The target is an OB domain-containing protein.

Target sequence: MPDDLDSDMKQFKRAPAVEKKIKDINPEEDIRVRIIGSVIDKGAGSLLVDDGSGSGEIIVEDPDEFEVGDPVIVLARVLPLEDDYELRAEIIKKAKSFDINLYRLATERKDKET

Starting antibody Fv, with heavy and light chains each numbered sequentially: VH: EVQLQQSGAELVKPGSSVKISCKTSGDSFSSLIFNWVKQSHGKSLEWIGNISIRLDIVRYNQKFKGKATLTVDKSSSTAYIQLNSLTSEDSAVYYCARAKFINGGGGRVSPDYWGQGTTLTVSS VL: DIVMTQSPASLSASVGDTVTITCRASEFIDNDLTWYQQKQGGSPQLLVYAASNLGDAVPSRFSGSGSGTQFSLKINRLQPEDFGTYYCQHHDILSSAFGGGTKLEIK

A model of the two together, with the target as the first chain:
Amino acid sequence: MPDDLDSDMKQFKRAPAVEKKIKDINPEEDIRVRIIGSVIDKGAGSLLVDDGSGSGEIIVEDPDEFEVGDPVIVLARVLPLEDDYELRAEIIKKAKSFDINLYRLATERKDKET
Amino acid sequence: EVQLQQSGAELVKPGSSVKISCKTSGDSFSSLIFNWVKQSHGKSLEWIGNISIRLDIVRYNQKFKGKATLTVDKSSSTAYIQLNSLTSEDSAVYYCARAKFINGGGGRVSPDYWGQGTTLTVSS
Amino acid sequence: DIVMTQSPASLSASVGDTVTITCRASEFIDNDLTWYQQKQGGSPQLLVYAASNLGDAVPSRFSGSGSGTQFSLKINRLQPEDFGTYYCQHHDILSSAFGGGTKLEIK
């Protein structure tokens, strides 16, 4: 049946991470998210990231590659817990600070339009 | 209902050590950050340090490094401060204060609940 | 290290008055400033976080404002239970600092 071929192709095309403000992450629905923000604290195995809407702890393999104040782009898996959730970085990289400021301006206009 | 219950007043001799406890109830212990604060009689508040259970780190005010040691016991939902090599300058009320970290909350979280305080008197 | 300079050190006011307490940071701290109330014989209690957000169950006659280095706590229509000492605090990554306090006394 042609539907079987379409099903196989869908298995190879995963949905991309959903871009979310940290305050809007819903562990009941969100599986992978993209977060853009700044490092505001470092833990033993994590970074605390603030995107202007809220803060999230991002579990990372090597937090020593980052410093407080670094702008970052994070692709994270959302893992539900009893009364919270975990964010485990699949990819995290530094971003230019100008890009972060421009991104926040664009996001603010989008929120005001809705 | 959130409560922070500290251990009772201590009267100790110079050169000894003391361990003050702060037991919490109500919320998940793993999401808590415990701050310890000193208030000498008639003076302002001084931040000693904090211990973040979720971030698995301890931070100290440089003034209190070597004086204070912060620990937690997850099985009893209790935070501790140990003060060493006590002198009369360590006589004060010591407070624990908690903050709760939840992903998606506002920026840095301020302590929202404080213990009743523990009076430490170091008498020569 | 960031120093928090709080003024005035003491203030006398009557029930019904409006008062303002200020706090200045020696460096830019954005809105990372907290206000506490400490009544005589009691523990500090959260009033305002992130410069302007009221804590739970805090009466609306309290308001915080400011950002950067200049911050204010305003208390409208003072009530008898509002007398006590007020502290500002900022949190840094590695440290925290309190202001020197403002003692608010009944006139």
């Amino acid at each position: 049946m042609p539907d079987d071929l379409d099903s196989d192709m869908k298995q190879f095309k995963r949905a991309p991470a959903v871009e979310k403000k940290i305050k809007d992450i819903n562990p009941e629905e969100d599986i992978r998210v993209r977060i853009i923000g700044s490092v505001i604290d470092k833990g033993a195995g994590s970074l605390l990231v603030d995107d202007g809407s809220g803060s999230g702890e991002i579990i990372v393999e090597d937090p020593d590659e980052f410093e407080v104040g670094d702008p970052v782009i994070v692709l994270a898996r959302v893992l539900p817990l009893e009364d919270d959730y975990e964010l485990r970085a699949e990819i995290i990289k530094k971003a230019k600070s100008f890009d972060i400021n421009l991104y926040r301006l664009a996001t603010e206009r989008k929120d005001k339009e809705t | 209902e959130v409560q922070l219950q500290q251990s009772g007043a201590e009267l100790v001799k110079p050169g000894s050590s003391v361990k003050i406890s702060c037991k919490t109830s109500g919320d998940s212990f793993s999401s808590l950050i415990f701050n310890w604060v000193k208030q000498s009689h008639g003076k302002s508040l001084e931040w000693i340090g904090n211990i973040s259970i979720r971030l698995d780190i301890v931070r100290y005010n440089q003034k209190f490094k070597g004086k204070a040691t912060l620990t937690v016991d997850k099985s009893s939902s209790t935070a501790y401060i140990q003060l060493n090599s006590l002198t009369s300058e360590d006589s004060a009320v010591y407070y624990c204060a908690r903050a709760k970290f939840i992903n998606g909350g506002g920026g840095r979280v301020s302590p929202d609940y404080w213990g009743q305080g523990t009076t430490l008197t170091v008498s020569s | 290290d960031i120093v928090m300079t709080q003024s005035p050190a003491s203030l006398s006011a009557s029930v019904g008055d409006t008062v303002t307490i200020t706090c200045r940071a020696s460096e830019f701290i954005d809105n990372d400033l907290t206000w506490y109330q400490q009544k005589q014989g009691g523990s500090p209690q959260l009033l305002v976080y992130a410069a302007s957000n009221l804590g739970d169950a805090v009466p609306s006659r309290f308001s915080g404002s400011g950002s950067g280095t200049q911050f204010s706590l305003k208390i409208n229509r003072l009530q008898p239970e509002d007398f006590g000492t007020y502290y500002c605090q900022h949190h840094d990554i590695l440290s925290s600092a309190f202001g020197g306090g403002t003692k608010l006394e009944i006139k």

All structures and binding changes described here came from a model's predictions for each variant, not from experiments.

Trial 1 introduced heavy S28T, L55I and G107R, and the calculation was indifferent to them. Heavy L55 had rested against target G43 and E57, with a backbone hydrogen bond to target A44; isoleucine instead met target L48. Heavy R107 traded the glycine's backbone bond to target S55 for contact with target I40, light L94 reached target D41, and heavy T28 made no lasting contact. Gains and losses may have cancelled, and the starting design remained the parent.

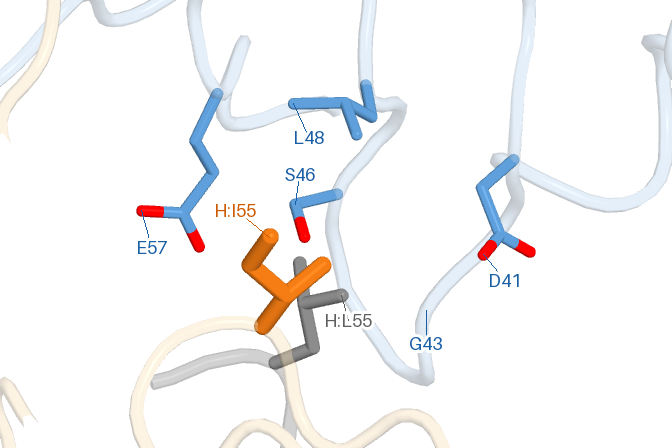
Heavy L55I beside target G43, L48 and E57, with the old side chain gray, the new one orange and target residues blue. Dashes in these pictures mark polar contacts in a single prediction; the discussion ignores those that don't recur across predictions.

Trial 2, with heavy D56F, N103L and G104D, was strongly disfavored by the calculation. The model could not place this variant reliably, so only the old contacts offered clues. Heavy N103 had hydrogen-bonded to the backbone of target E57 and Y85, which a leucine side chain cannot do. Heavy G104 had paired its backbone with target S55, and an aspartate there may have been unwelcome on this acidic surface.

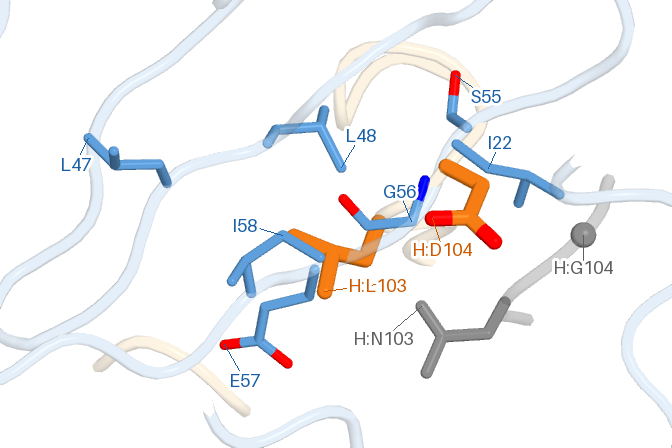
Heavy N103L and G104D laid onto the parent's pose, near target S55, G56 and E57.

Heavy L55K, F101H and R108H, with light I93L, made up trial 3 and were predicted to destabilize the complex severely. No dependable pose emerged. Heavy F101 had lain across target L48, G56 and E57, so making both it and heavy L55 more polar plausibly weakened the nonpolar packing around target E57.

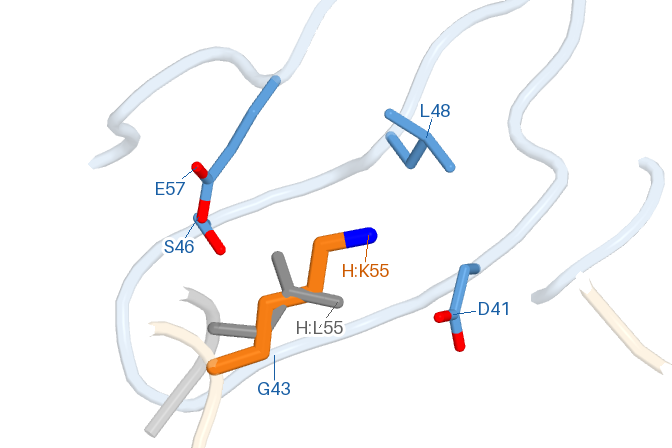
Heavy L55K near target D41, G43, L48 and E57.

Trial 4 changed the same positions to heavy L55V, F101L and R108K and light I93V, giving what was expected to be a much weaker binder. Its placement was also uncertain. Each mutation kept the chemical class but shrank the side chain, suggesting that reach and shape mattered as well as hydrophobicity.

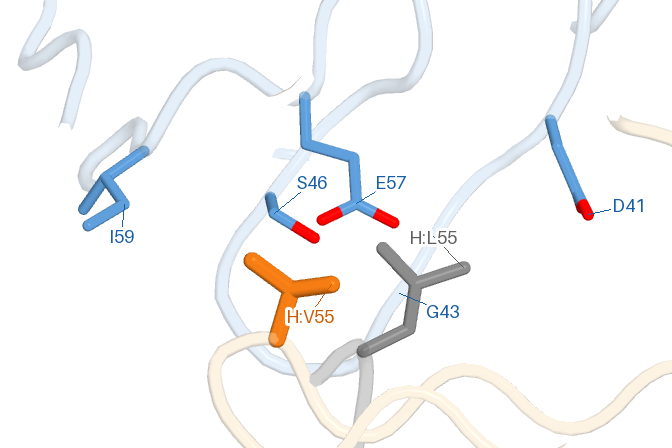
Heavy L55V near target D41, G43 and E57.

In trial 5, heavy D56V, I102R and R108I were disfavored by the calculation. Heavy V56 still sat against target A44, while heavy I108 lost the arginine's faint contact with target I40. Heavy R102 gave up the isoleucine's packing on target D84 for a hydrogen bond to the backbone of target D83. Despite these neighboring acids, it formed no salt bridge.

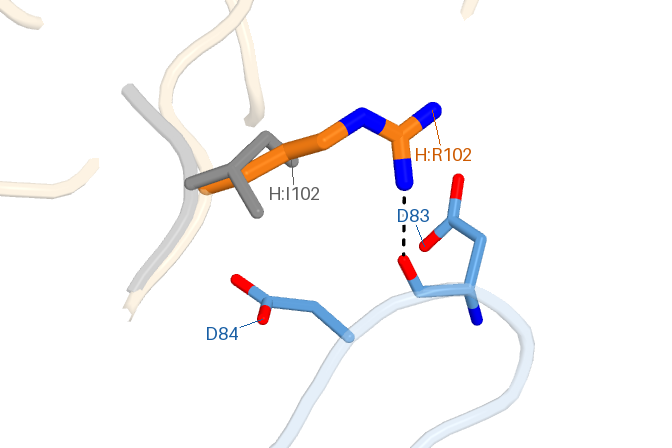
Heavy I102R beside target D83 and D84.

Trial 6 combined heavy R54S, L55V, D56M and G107R and was predicted to destabilize the complex greatly. The binding geometry was unresolved. Heavy R54 had formed salt bridges with target E57 and D84 and a hydrogen bond to the backbone of target Y85. Serine has neither the charge nor the length to span those sites, making it a likely contributor.

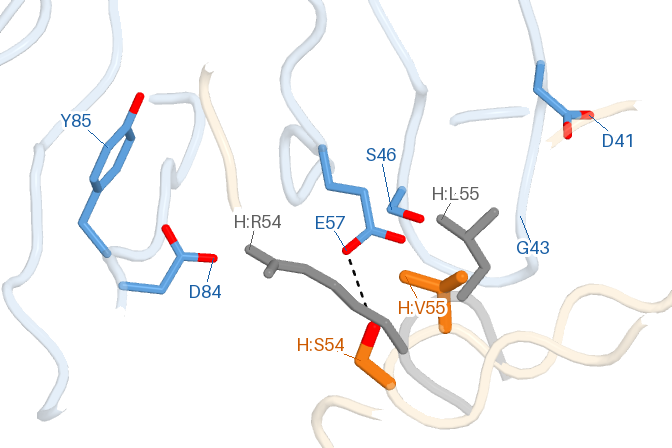
Heavy L55V and R54S near target G43, E57, D84 and Y85.

The calculation strongly disfavored trial 7, which carried heavy R54Q, I57V and N103V, and found no convincing pose. Glutamine can donate hydrogen bonds but cannot replace the salt bridges of heavy R54, and valine lacks the amide of heavy N103. Either loss might have outweighed trimming heavy I57, which had touched target G43.

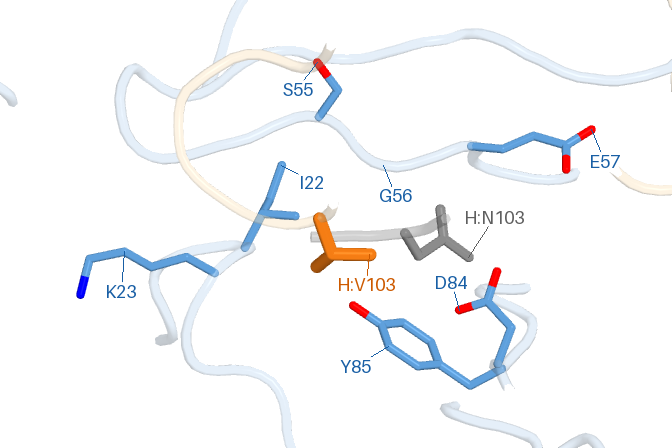
Heavy N103V laid onto the parent's pose, near target E57, D84 and Y85.

With heavy L55T, N103R and G107E, trial 8 was expected to be a far weaker binder. It too lacked a trustworthy pose. Threonine offered less nonpolar surface at heavy 55, and arginine may have been too long to bond to the target backbone as heavy N103 had. Glutamate added negative charge where heavy G107 had approached target S55.

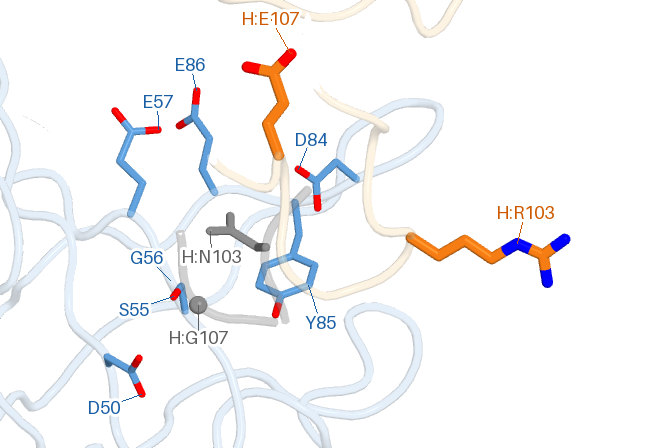
Heavy N103R and G107E laid onto the parent's pose, near target S55, E57 and Y85.

Trial 9 brought heavy L55M, I102S, G104R and D112L, which were predicted to stabilize the complex greatly. Heavy M55 kept the leucine's contacts and also reached target D41 and L48, as a long, flexible side chain can. Heavy S102 hydrogen-bonded to target D84, where isoleucine had only packed. Heavy R104 formed a salt bridge with target E28, bonded to the backbone of target D84, and lay against target D84 and Y85.

Backbone pairing with target S55 passed from heavy G104 to heavy G106 and G107, and heavy L112 stayed off the interface. The new packing and polar contacts probably both helped, though no mutation was tested alone. This variant became the parent.

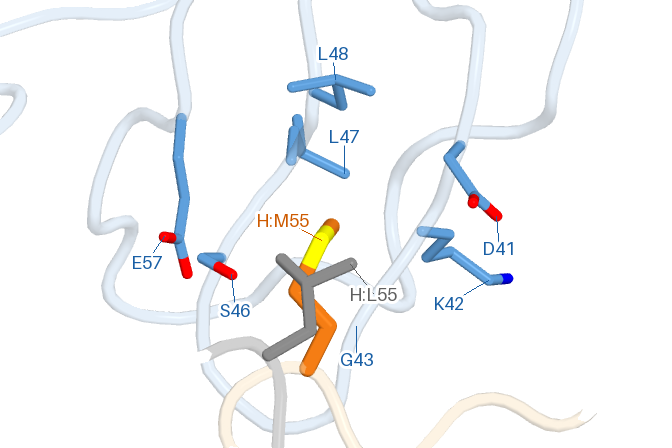
Heavy L55M among target D41, G43, L48 and E57.

Heavy S102Y, R104V, G105F and G107N, in trial 10, were heavily disfavored by the calculation. No reliable pose was obtained. Valine at heavy 104 could not keep the salt bridge to target E28, and tyrosine was a bulky replacement for the serine bonded to target D84. Replacing glycines may also have restricted the loop's approach to target S55.

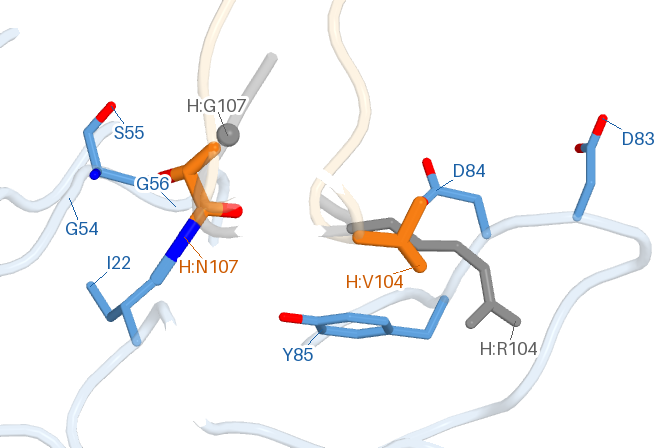
Heavy R104V and G107N near target S55, D84 and Y85.

Trial 11 added heavy S52N, I57T and A99Q and was expected to be a stronger binder. Heavy 52 and 99 made no lasting target contact before or after, and heavy T57 only grazed target K42 and G43, where isoleucine had packed. Elsewhere, heavy M55 reached target L47, heavy S102 bonded to the backbone of target D83, and heavy F101 drew away from target L48. The benefit may have come indirectly, through how the loops sat. All three mutations were carried into the new parent.

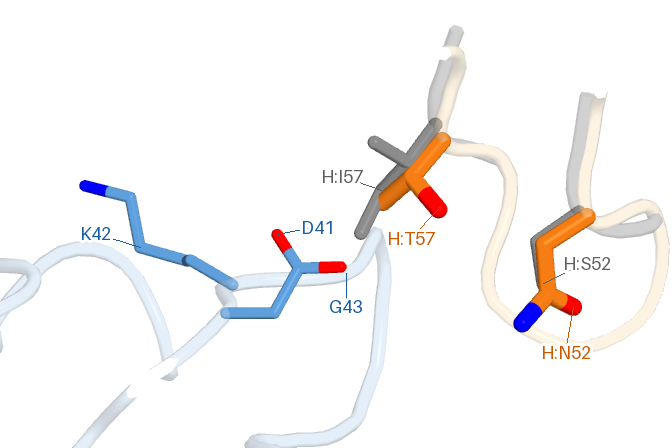
Heavy I57T and S52N, with target D41, K42 and G43.

Trial 12 tested heavy M55L, Q99E, K100R and S102L, and these were predicted to destabilize the complex. Leucine at heavy 55 held target A44, L48 and E57 but lost target D41, G43 and L47. Heavy L102 still touched target D84 but could not make the serine's hydrogen bonds. Heavy R100 gained a salt bridge with target D83, which apparently did not offset these losses.

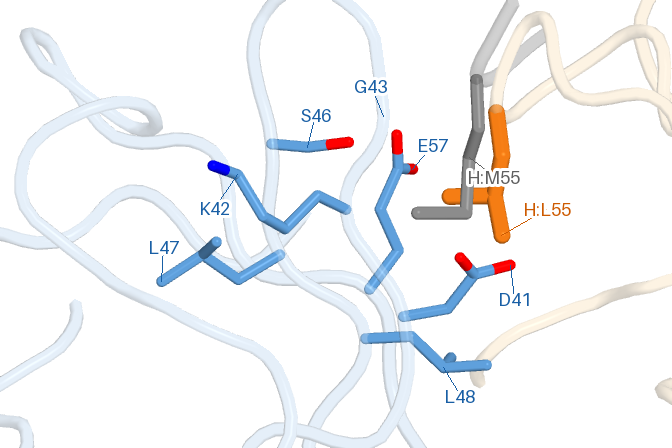
Heavy M55L among target D41, G43, L47, L48 and E57.

In trial 13, heavy I53L with light H91N and D92S was favored by the calculation. None of these positions held a lasting target contact before or after, and heavy G107 lost its backbone bond to target S55, so the contacts did not explain the gain. Removing a negative charge near an acidic target was one possible reason. This variant took over as the parent.

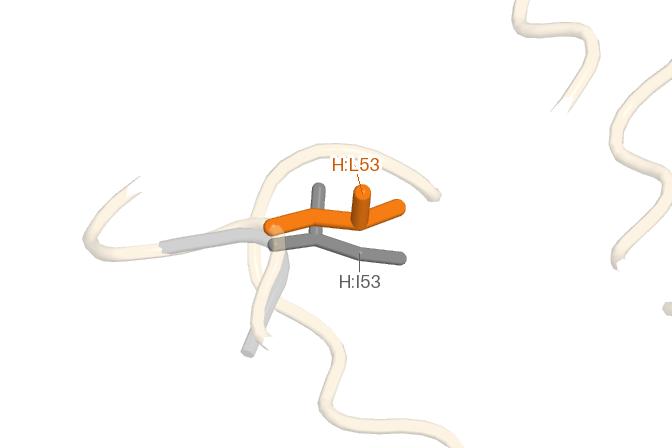
Heavy I53L, with no target residue close enough to be drawn.

Trial 14, carrying heavy F101I and N103D and light L94S, was expected to be a much weaker binder. The model found no secure placement. Aspartate is about the size of heavy N103 but cannot donate hydrogen bonds to backbone carbonyls, and it brought a like charge toward target E57 and D84. Serine also removed the nonpolar bulk that light L94 had set against target I40, D41 and L48. Heavy F101 had been only lightly engaged in this parent.

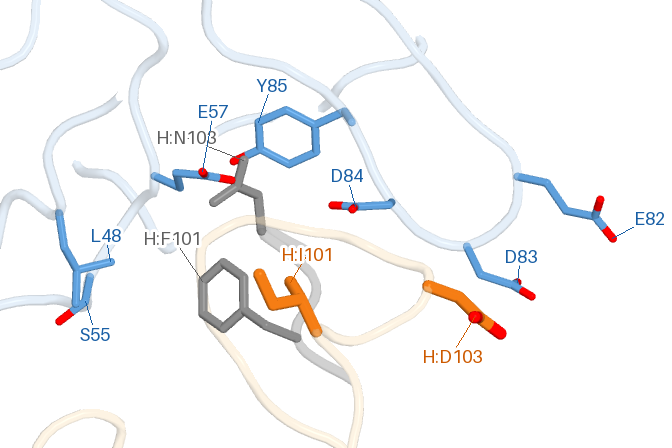
Heavy N103D and F101I laid onto the parent's pose, near target L48, E57, D84 and Y85.

Heavy S102H, R104K and G106Q followed in trial 15 and were predicted to destabilize the complex sharply. Heavy K104 still lay along target D83, D84 and Y85, but lost the salt bridge to target E28 and the side-chain bonds to the backbone of target L81 and D84. This suggested a need for arginine's broad guanidinium group beyond its charge. Heavy H102 lost the serine's hydrogen bonds. Heavy Q106 kept its backbone pairing and met target K23, whose salt bridge to light D30 disappeared.

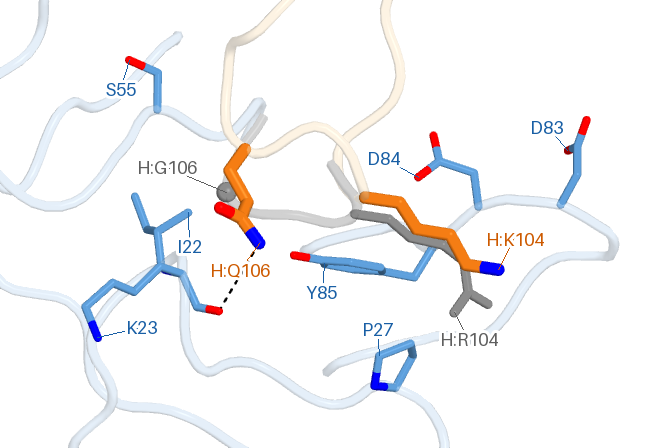
Heavy R104K and G106Q near target K23, S55, D83, D84 and Y85.

For trial 16, heavy M55Q and D56M with light L94Y were strongly disfavored by the calculation. Heavy Q55 hydrogen-bonded to target E57 but surrendered the methionine's packing, and neither heavy 55 nor 56 held target A44 any longer. Light Y94 left target I40 and L48 and bonded to target S46. The pose shifted, and heavy R59 lost its hold on target I40 and D41. The new hydrogen bonds seemed poor compensation for uncovering the nonpolar patch.

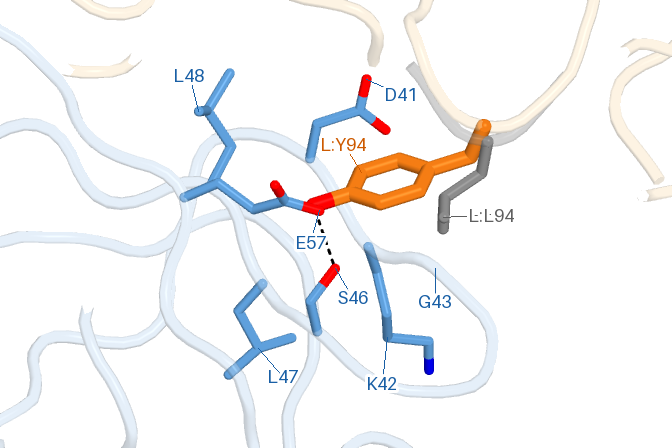
Light L94Y near target D41, S46 and L48, with the old binder laid onto the new pose.

Trial 17 made heavy T57Y and N103Q and light D30Q, and was expected to be a far weaker binder. Heavy Y57 gained a hydrogen bond to target D41, while light Q30 lost the salt bridge to target K23. Heavy Q103 kept the amide's bonds to the backbone of target E57 and Y85, but neighboring heavy S102 lost its bonds to target D83 and D84. The longer side chain may have nudged the loop, although the lost salt bridge could have mattered as much.

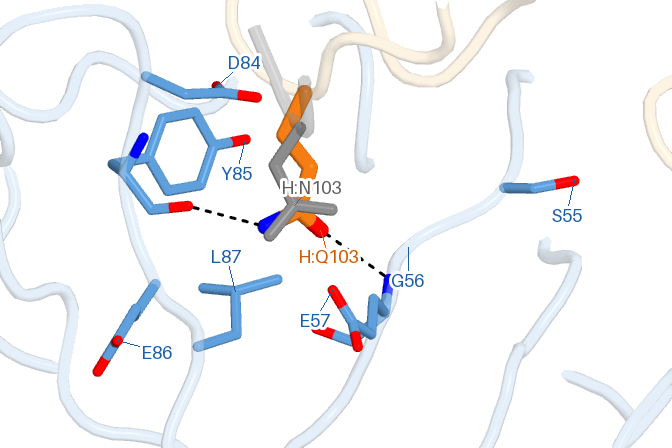
Heavy N103Q near target E57, D84 and Y85.

The best design overall came from trial 13 and was expected to be a much stronger binder than the start, with a confidently predicted interface. It carried heavy S52N, I53L, L55M, I57T, A99Q, I102S, G104R and D112L, plus light H91N and D92S.

Its sequence: VH: EVQLQQSGAELVKPGSSVKISCKTSGDSFSSLIFNWVKQSHGKSLEWIGNINLRMDTVRYNQKFKGKATLTVDKSSSTAYIQLNSLTSEDSAVYYCARQKFSNRGGGRVSPLYWGQGTTLTVSS VL: DIVMTQSPASLSASVGDTVTITCRASEFIDNDLTWYQQKQGGSPQLLVYAASNLGDAVPSRFSGSGSGTQFSLKINRLQPEDFGTYYCQHNSILSSAFGGGTKLEIK

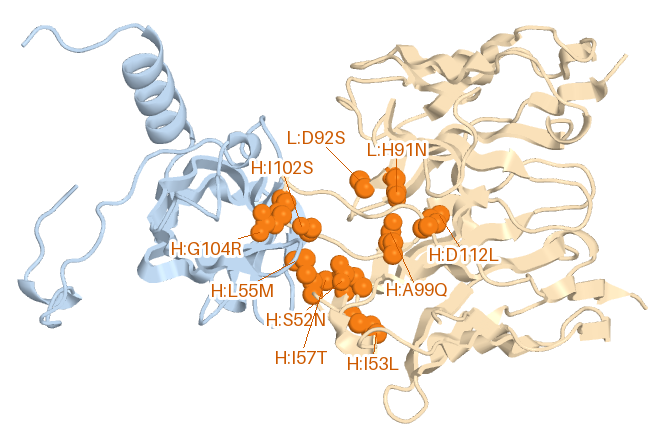
The whole final complex, with the target pale blue, the binder pale orange and side chains that differ from the start as orange spheres.

The predictions favor a binder that meets this target's acids with well-placed arginines: heavy R54 for target E57 and D84, heavy R59 for target D41, and heavy R104 for target E28. They also favor short polar side chains, with heavy S102 at target D83 and D84 and heavy N103 at the backbone of target E57 and Y85. The patch around target L48 appears to want flexible or aliphatic cover from heavy M55 and light I93 and L94. Target S55 takes a backbone partner from the glycine-rich heavy loop, and target K23 an acid at light 30.

The predictions argue against replacing heavy N103 or R54, putting lysine at heavy 104 or bulk at heavy 102, and making heavy 55 short or polar. Variants that replaced heavy F101 or light L94 also fared badly. Because mutations always came in groups, these preferences are inferences from recurring patterns, and a new salt bridge or hydrogen bond should be weighed against the contacts lost with it.